An antibody against this site on signal peptidase I from flowering plants had to match a chemically mixed surface, largely built from loops, where acidic, basic and aromatic side chains lay among exposed backbone groups. All target–binder complexes described here were modeled, and the binding outcomes were predicted from them rather than measured.

Target sequence: MFLLWSTFSEIRFIPSSSMFPTLRVGDRIIIEKVVYLDENFSIARALLSSHSRASYFFRSPAINDIVTFRAPEQEPGFAKDSVFIKRIVAKAGDLVQVRDGSLYVNGVAQVENFIAERPSYTSNLTYVPKGHVYVLGDNRNNSYDSHNWGPLPMDKIVGKYVMCCYRPSNH

Starting antibody Fv: VH: QVQLVQSGAEVKKPGASVKVSCKAFGYTFTYYFIHWVRQAPGQGLEWVGWISPHSGNTKYAQKFQGRVTMTRDTSISTAYMELSRLRSDDTAVYYCARNVHSDDYGFLNVWGQGTMVTVSS VL: DIQMTQSPSSVSASVGDRVTIACRASQDIVYLLNWYQQRPGKAPQLLIYAADSLYSGVPSRFSGSGSGTDFTLTINSLQPEDFATYYCQQSFDLRFTFGGGTKLEIK

Predicted starting complex, target first:
């Protein structure tokens, strides 16, 4: 039990409003610990090909996954294990822009029913490079995310949101 | 060493404009907001706004909307704040400051030395 | 915008005293409140983040508490270098706001 718990999942607190309304400040959430084996993916596929047709799943991020990640640069005075949480809205190879109150992916406006309000900003037209994802908070106008600092390297992703297991009262 | 270095003091007449610079050192400039905060002599801290160096997007306090313009030049890791139609009550020290890489805690952990702007006739 | 009200505006105290400074938000900000110290002629420096978390290098005599709308900064054994002005700042909204400040003076 302890080995499985520590290997595959953890509980975290939500300290910001950036994922409102999906997550609220003070929520306790269950995170699945994930290993994204981008460099090892081709090695793993070669091994699997030589042994059988078992289709193997090295965890890869999917659109609309809510992921936890470490900051791209270490921040003095912060705990080294500090993680942040955002939604994947685009993947490697996508062309992304927020404009006219909508997220555009490859020129197509996305219908997003989980956001707090329509984004009031225009982002750079951004190509998502290999090994990266594009992440946004669900509270589009109160989130420090890829529209501010660019695509997220997948090797910074440390977990995937599963569920909220405790929500404090609304004060 | 992470630091922000600002341009020197300015003396301006009412109705003029001032442009203060803030050069960043020791970190990836596009990863962090630059905030501008002012302090009139003997007074408290007043948030002016922020700029994203990555996108150039800005947010201004309502009080300054229409008079302030924040820009940046990513090639020299420098942010700018321009305040127009200066009044005597714009006399203040203007600080640039950098947030942490996260809105989870949202604090300003790196501050420039401040730039005194004096508006007098 | 979220209004931040500090009280008192000034406090006189002696070395070794315990001092408490209050900060009140105009709406629920849960625990997204930071405290800064500003010595005369210097830029502000971060003391406390997330209501109660001590920033790196800050002495343990500083502590923060509170949630929702009411927050306090406490200095448990005042030292000569602690005579400064203290500001709270909310980070619940990316449009930051500061309290009016509390000047801590030597008695």

Binder residues are marked HC (heavy chain) or LC (light chain), and unmarked residues belong to the target. Numbering is sequential along each chain.

Trial 1 changed HC tyrosine 105 to arginine and LC tyrosine 31 to phenylalanine. The original rings rested against Phe78 and Pro15, respectively. The pair amounted to a large predicted downgrade in binding from the start, and the complex could not be modeled reliably. Replacing a ring with a charge beside Phe78 was a plausible cause.

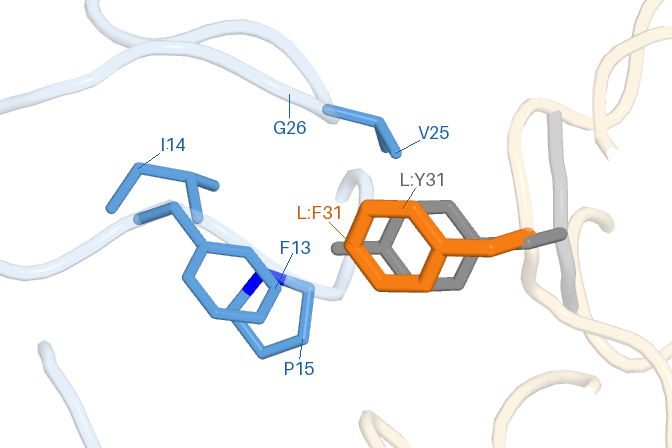
LC tyrosine 31 to phenylalanine near Phe13, Pro15 and Val25, with the old side chain gray, the new one orange and target residues blue. Each close-up shows one of several predicted models, with close polar atoms joined by dashes; the text follows the consensus of the predictions, so the two can differ.

Trial 2 changed HC arginine 98 to glutamate and HC aspartate 103 to glutamine. The arginine had formed a salt bridge with Glu75, while the aspartate paired with Lys86 and contacted Tyr144. This binder was predicted to fall far short of the start. No dependable pose emerged, perhaps because both charge pairings were removed and an acid would now face Glu75.

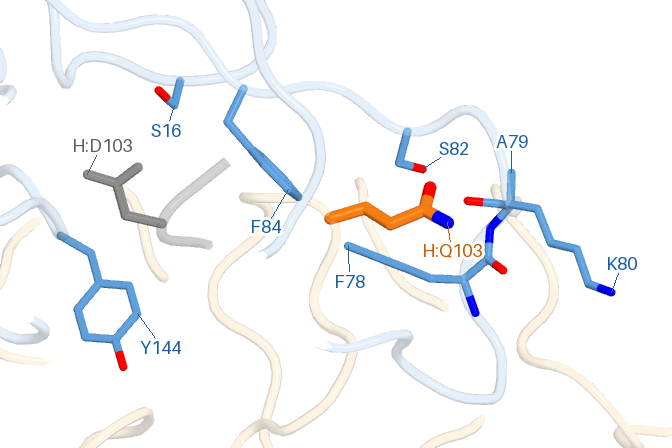
HC aspartate 103 to glutamine, overlaid on the earlier pose near Ser16, Phe84 and Tyr144.

Trial 3 changed HC phenylalanine 33 to arginine and HC aspartate 103 to asparagine, replacing a ring against Tyr144 and Asn148 and the partner of Lys86. Predicted binding was worse than that of the start. Both new residues touched Tyr144, but HC Arg33 lost Asn148, and HC Asn103 lost the salt bridge and a hydrogen bond to the Tyr144 backbone. HC Asp104 took over Lys86, apparently without fully compensating.

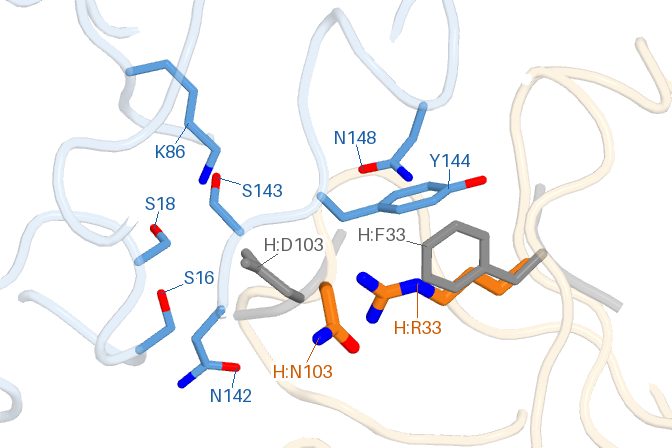
HC aspartate 103 to asparagine and HC phenylalanine 33 to arginine, near Lys86, Tyr144 and Asn148.

Trial 4 changed HC valine 100 to isoleucine, HC histidine 101 to aspartate and HC phenylalanine 107 to tyrosine. The valine had touched Glu75 and Phe78, the phenylalanine Phe78, and the histidine Ala71, Pro72, Tyr144 and Trp149. The combination was a large computed downgrade, with no trustworthy pose. Burying a carboxylate among the histidine's mostly nonpolar neighbors may have contributed.

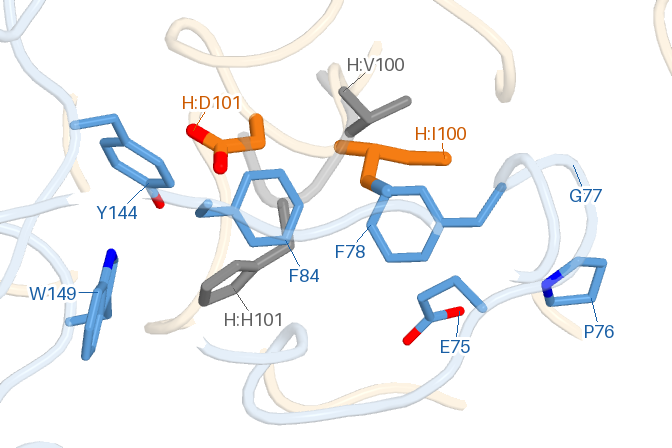
HC histidine 101 to aspartate and HC valine 100 to isoleucine, near Glu75, Phe78 and Tyr144.

Trial 5 changed HC serine 55 to isoleucine and HC phenylalanine 107 to arginine. The serine had grazed Asn124 and His147, and the phenylalanine lay against Phe78. The variant was predicted to underperform the start by a wide margin and could not be placed with confidence. Loss of nonpolar packing on Phe78 offered one explanation.

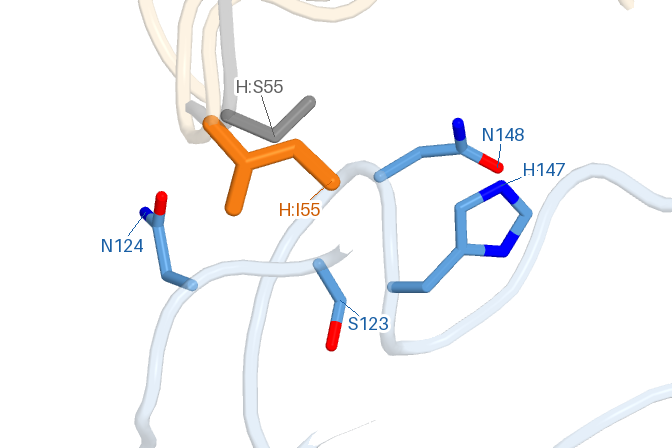
HC serine 55 to isoleucine, overlaid on the earlier pose near Asn124 and His147.

Trial 6 changed HC histidine 54 to tyrosine, HC serine 102 to methionine and LC tyrosine 31 to phenylalanine. The histidine had lain against Asn148, Trp149 and Gly150, with a backbone hydrogen bond to Asn124. The serine had touched Phe84, and the tyrosine Pro15. Predicted binding was better than that of the start, making this the best design so far.

HC Tyr54 kept the histidine's contacts, added packing against Asn124 and His147, and hydrogen-bonded to Thr126. HC Met102 reached Phe69, Pro72 and Trp149, while HC His101 lost Ala71, Tyr144 and Trp149. LC Phe31 spread across Phe13, Pro15 and Val25. Broader packing probably helped, although this trial could not apportion the credit.

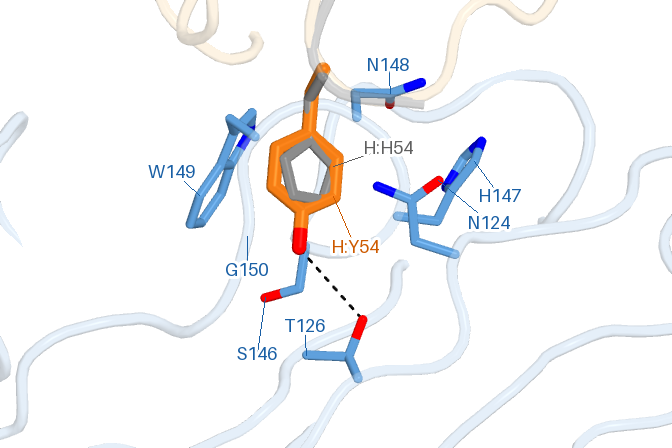
HC histidine 54 to tyrosine, near Asn124, Thr126 and Trp149.

Trial 7 changed HC histidine 101 to arginine and LC valine 30 to asparagine. The histidine had by now settled against Phe78 and Phe84, and the valine against Val25 and His171. The pair represented a large predicted downgrade from the best design so far. Both positions kept their neighbors, with LC Asn30 hydrogen-bonding to His171, so the contacts did not explain the loss.

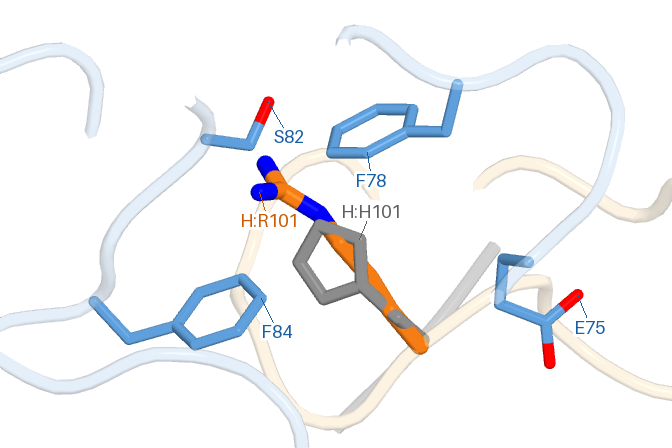
HC histidine 101 to arginine, near Phe78 and Phe84.

Trial 8 returned HC methionine 102 to serine and LC phenylalanine 31 to tyrosine. The methionine had contacted Phe69, Pro72 and Trp149, and the phenylalanine Phe13, Pro15 and Val25. This binder was predicted to outperform the best design so far and replaced it.

HC Ser102 only brushed Phe84 and Tyr144, and LC Tyr31 retained Phe13 and Pro15. HC His101 regained Ala71, Tyr144 and Trp149, suggesting that methionine had crowded it out. HC Tyr54 was now the sole difference from the start, which isolated its predicted benefit.

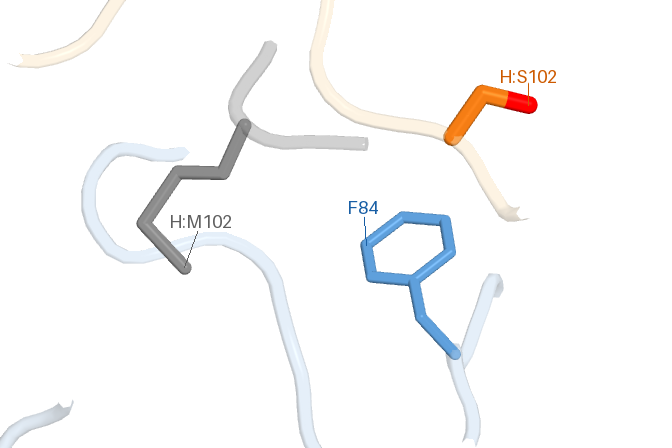
HC methionine 102 to serine near Phe84, with the earlier binder overlaid on the new pose.

Trial 9 changed HC tyrosine 32 to arginine and LC tyrosine 49 to isoleucine. In the current model, the former only skimmed Glu73, Glu75 and Tyr144, while the latter, a framework residue, met Phe78. Computed binding was better than that of the best design so far, and both mutations were carried forward.

HC Arg32 formed a salt bridge with Glu75 and a hydrogen bond to the Glu73 backbone. LC Ile49 stayed against Phe78, joined by LC Tyr55, although HC His101 lost Ala71, Pro72 and Trp149. A positive charge plausibly suited this acidic loop, but neither mutation was tested alone.

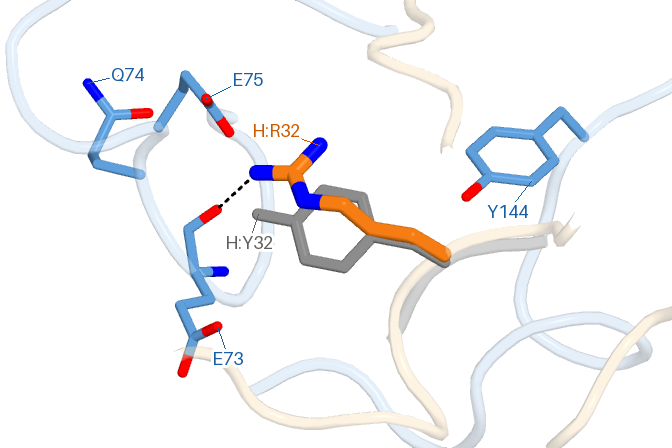
HC tyrosine 32 to arginine, near Glu73 and Glu75.

Trial 10 changed HC phenylalanine 33 to tyrosine and HC tyrosine 54 to histidine. The first had touched Tyr144 and Asn148, and the second Asn124, Thr126 and Asn148 through Gly150. Together they were a large predicted downgrade from the best design so far. HC Tyr33 added a hydrogen bond to Asn148, but HC His54 lost the Thr126 bond and the packing against Asn124, which likely mattered more.

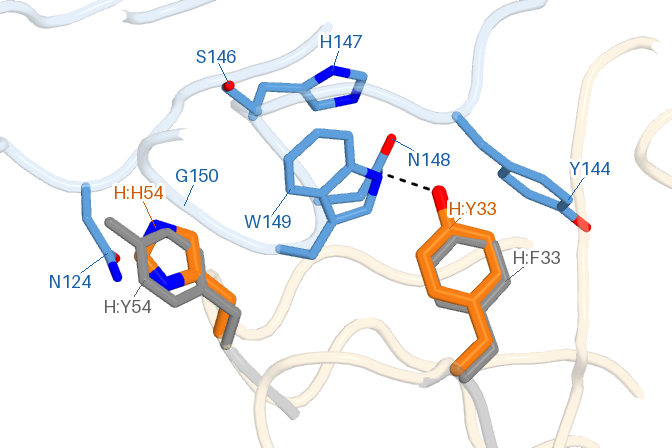
HC tyrosine 54 to histidine and HC phenylalanine 33 to tyrosine, near Asn124, Tyr144 and Asn148.

Trial 11 changed HC phenylalanine 33 to methionine and LC aspartate 93 to threonine. The ring had rested on Tyr144 and Asn148, and the aspartate scarcely reached Asn142. The variant was predicted to trail far behind the best design so far. Both positions kept their contacts, leaving the cause unclear, although a flexible chain may have fitted Tyr144 less well than a flat ring.

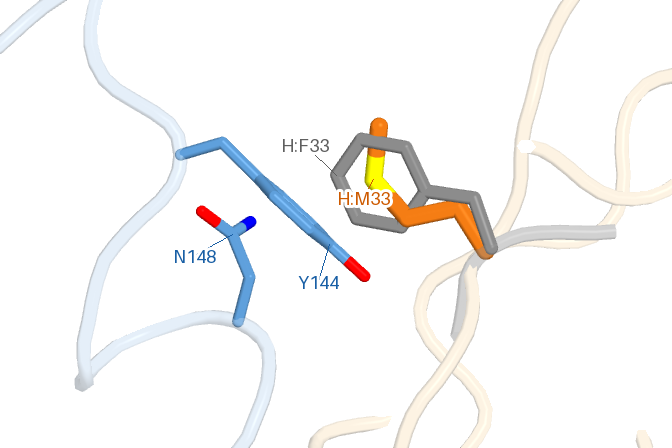
HC phenylalanine 33 to methionine, near Tyr144 and Asn148.

Trial 12 changed HC tyrosine 27 to asparagine, HC phenylalanine 107 to glutamate and LC leucine 94 to serine. The tyrosine had grazed Glu73, while the phenylalanine lay against Phe78 and the leucine against Asn142 and Ser143. Predicted binding was far worse than that of the best design so far, with no reliable pose. The polar replacements probably sacrificed packing in separate parts of the site.

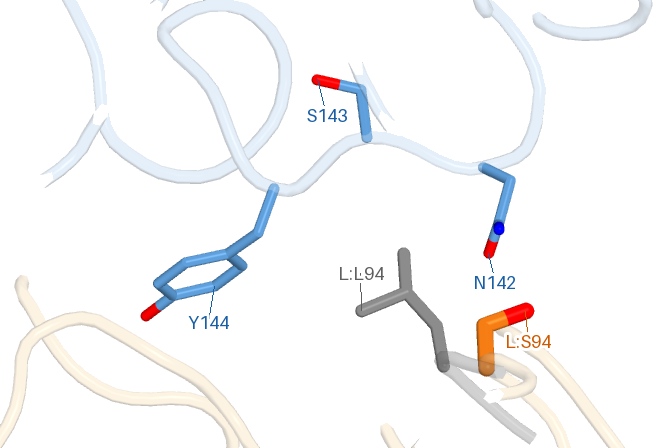
LC leucine 94 to serine, overlaid on the earlier pose near Asn142 and Ser143.

Trial 13 changed HC tyrosine 54 to histidine and HC serine 55 to asparagine. The tyrosine's partners had included Asn124 and Thr126, and the serine lightly touched Asn124 and His147. This was a large computed downgrade from the best design so far. HC Asn55 hydrogen-bonded to the His147 backbone, but HC His54 again gave up Thr126 and the Asn124 packing, suggesting that tyrosine's longer reach mattered.

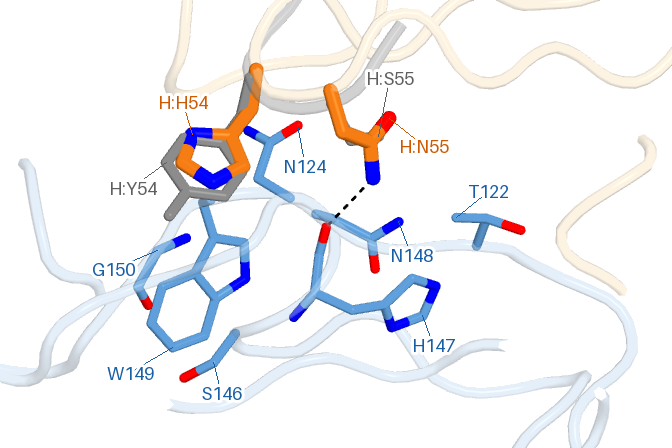
HC tyrosine 54 to histidine and HC serine 55 to asparagine, near Asn124, His147 and Asn148.

Trial 14 changed HC tyrosine 31 to isoleucine and LC leucine 94 to threonine. The tyrosine had covered Pro72 and Glu73, and the leucine Asn142 and Ser143. This binder was predicted to greatly underperform the best design so far. HC Ile31 kept a backbone hydrogen bond to Tyr144 but lost Pro72, LC Thr94 only brushed Asn142, and HC Thr28 lost its backbone bond to Glu73. The shorter, β-branched side chains probably filled these positions less well.

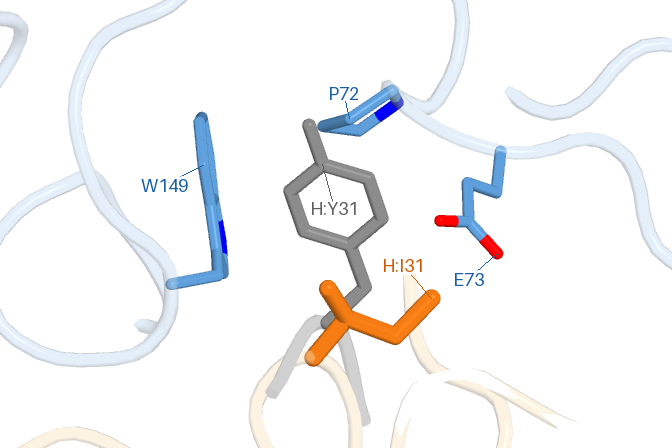
HC tyrosine 31 to isoleucine, near Pro72 and Glu73.

The best design overall came from trial 9 and carried HC tyrosine 32 to arginine, HC histidine 54 to tyrosine and LC tyrosine 49 to isoleucine. Its interface was modeled with confidence, and its predicted binding was far better than that of the start.

Final antibody Fv: VH: QVQLVQSGAEVKKPGASVKVSCKAFGYTFTYRFIHWVRQAPGQGLEWVGWISPYSGNTKYAQKFQGRVTMTRDTSISTAYMELSRLRSDDTAVYYCARNVHSDDYGFLNVWGQGTMVTVSS VL: DIQMTQSPSSVSASVGDRVTIACRASQDIVYLLNWYQQRPGKAPQLLIIAADSLYSGVPSRFSGSGSGTDFTLTINSLQPEDFATYYCQQSFDLRFTFGGGTKLEIK

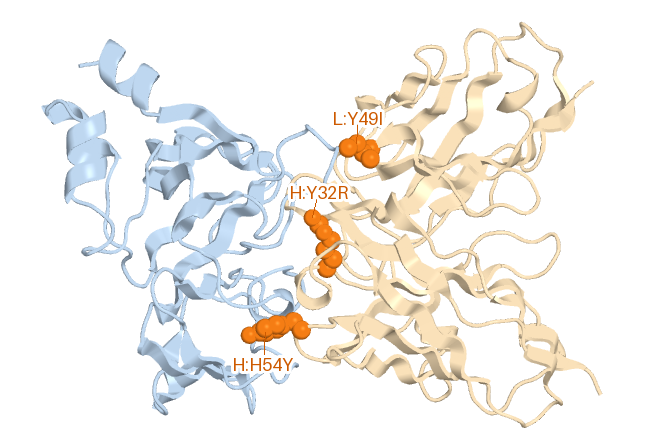
The whole final complex, with the target pale blue, the binder pale orange and side chains that differ from the start as orange spheres.

The predictions most clearly favored tyrosine at HC 54, long enough to pack against Asn124 and hydrogen-bond to Thr126. The other preferences rested on combined mutations and were less certain. They included complementary charges, with HC Arg32 and HC Arg98 facing Glu75 and HC Asp103 facing Lys86. Phe78 was best served by aromatic or nonpolar side chains at HC 105, HC 107 and LC 49, and Tyr144 by HC Phe33 and HC His101, with a small residue at HC 102. HC Tyr31 against Pro72 and LC Leu94 against Asn142 and Ser143 completed the favored packing. The predictions argued against removing the charges at HC 98 and HC 103, placing charged side chains against Phe78, and giving up close packing in exchange for a hydrogen bond elsewhere.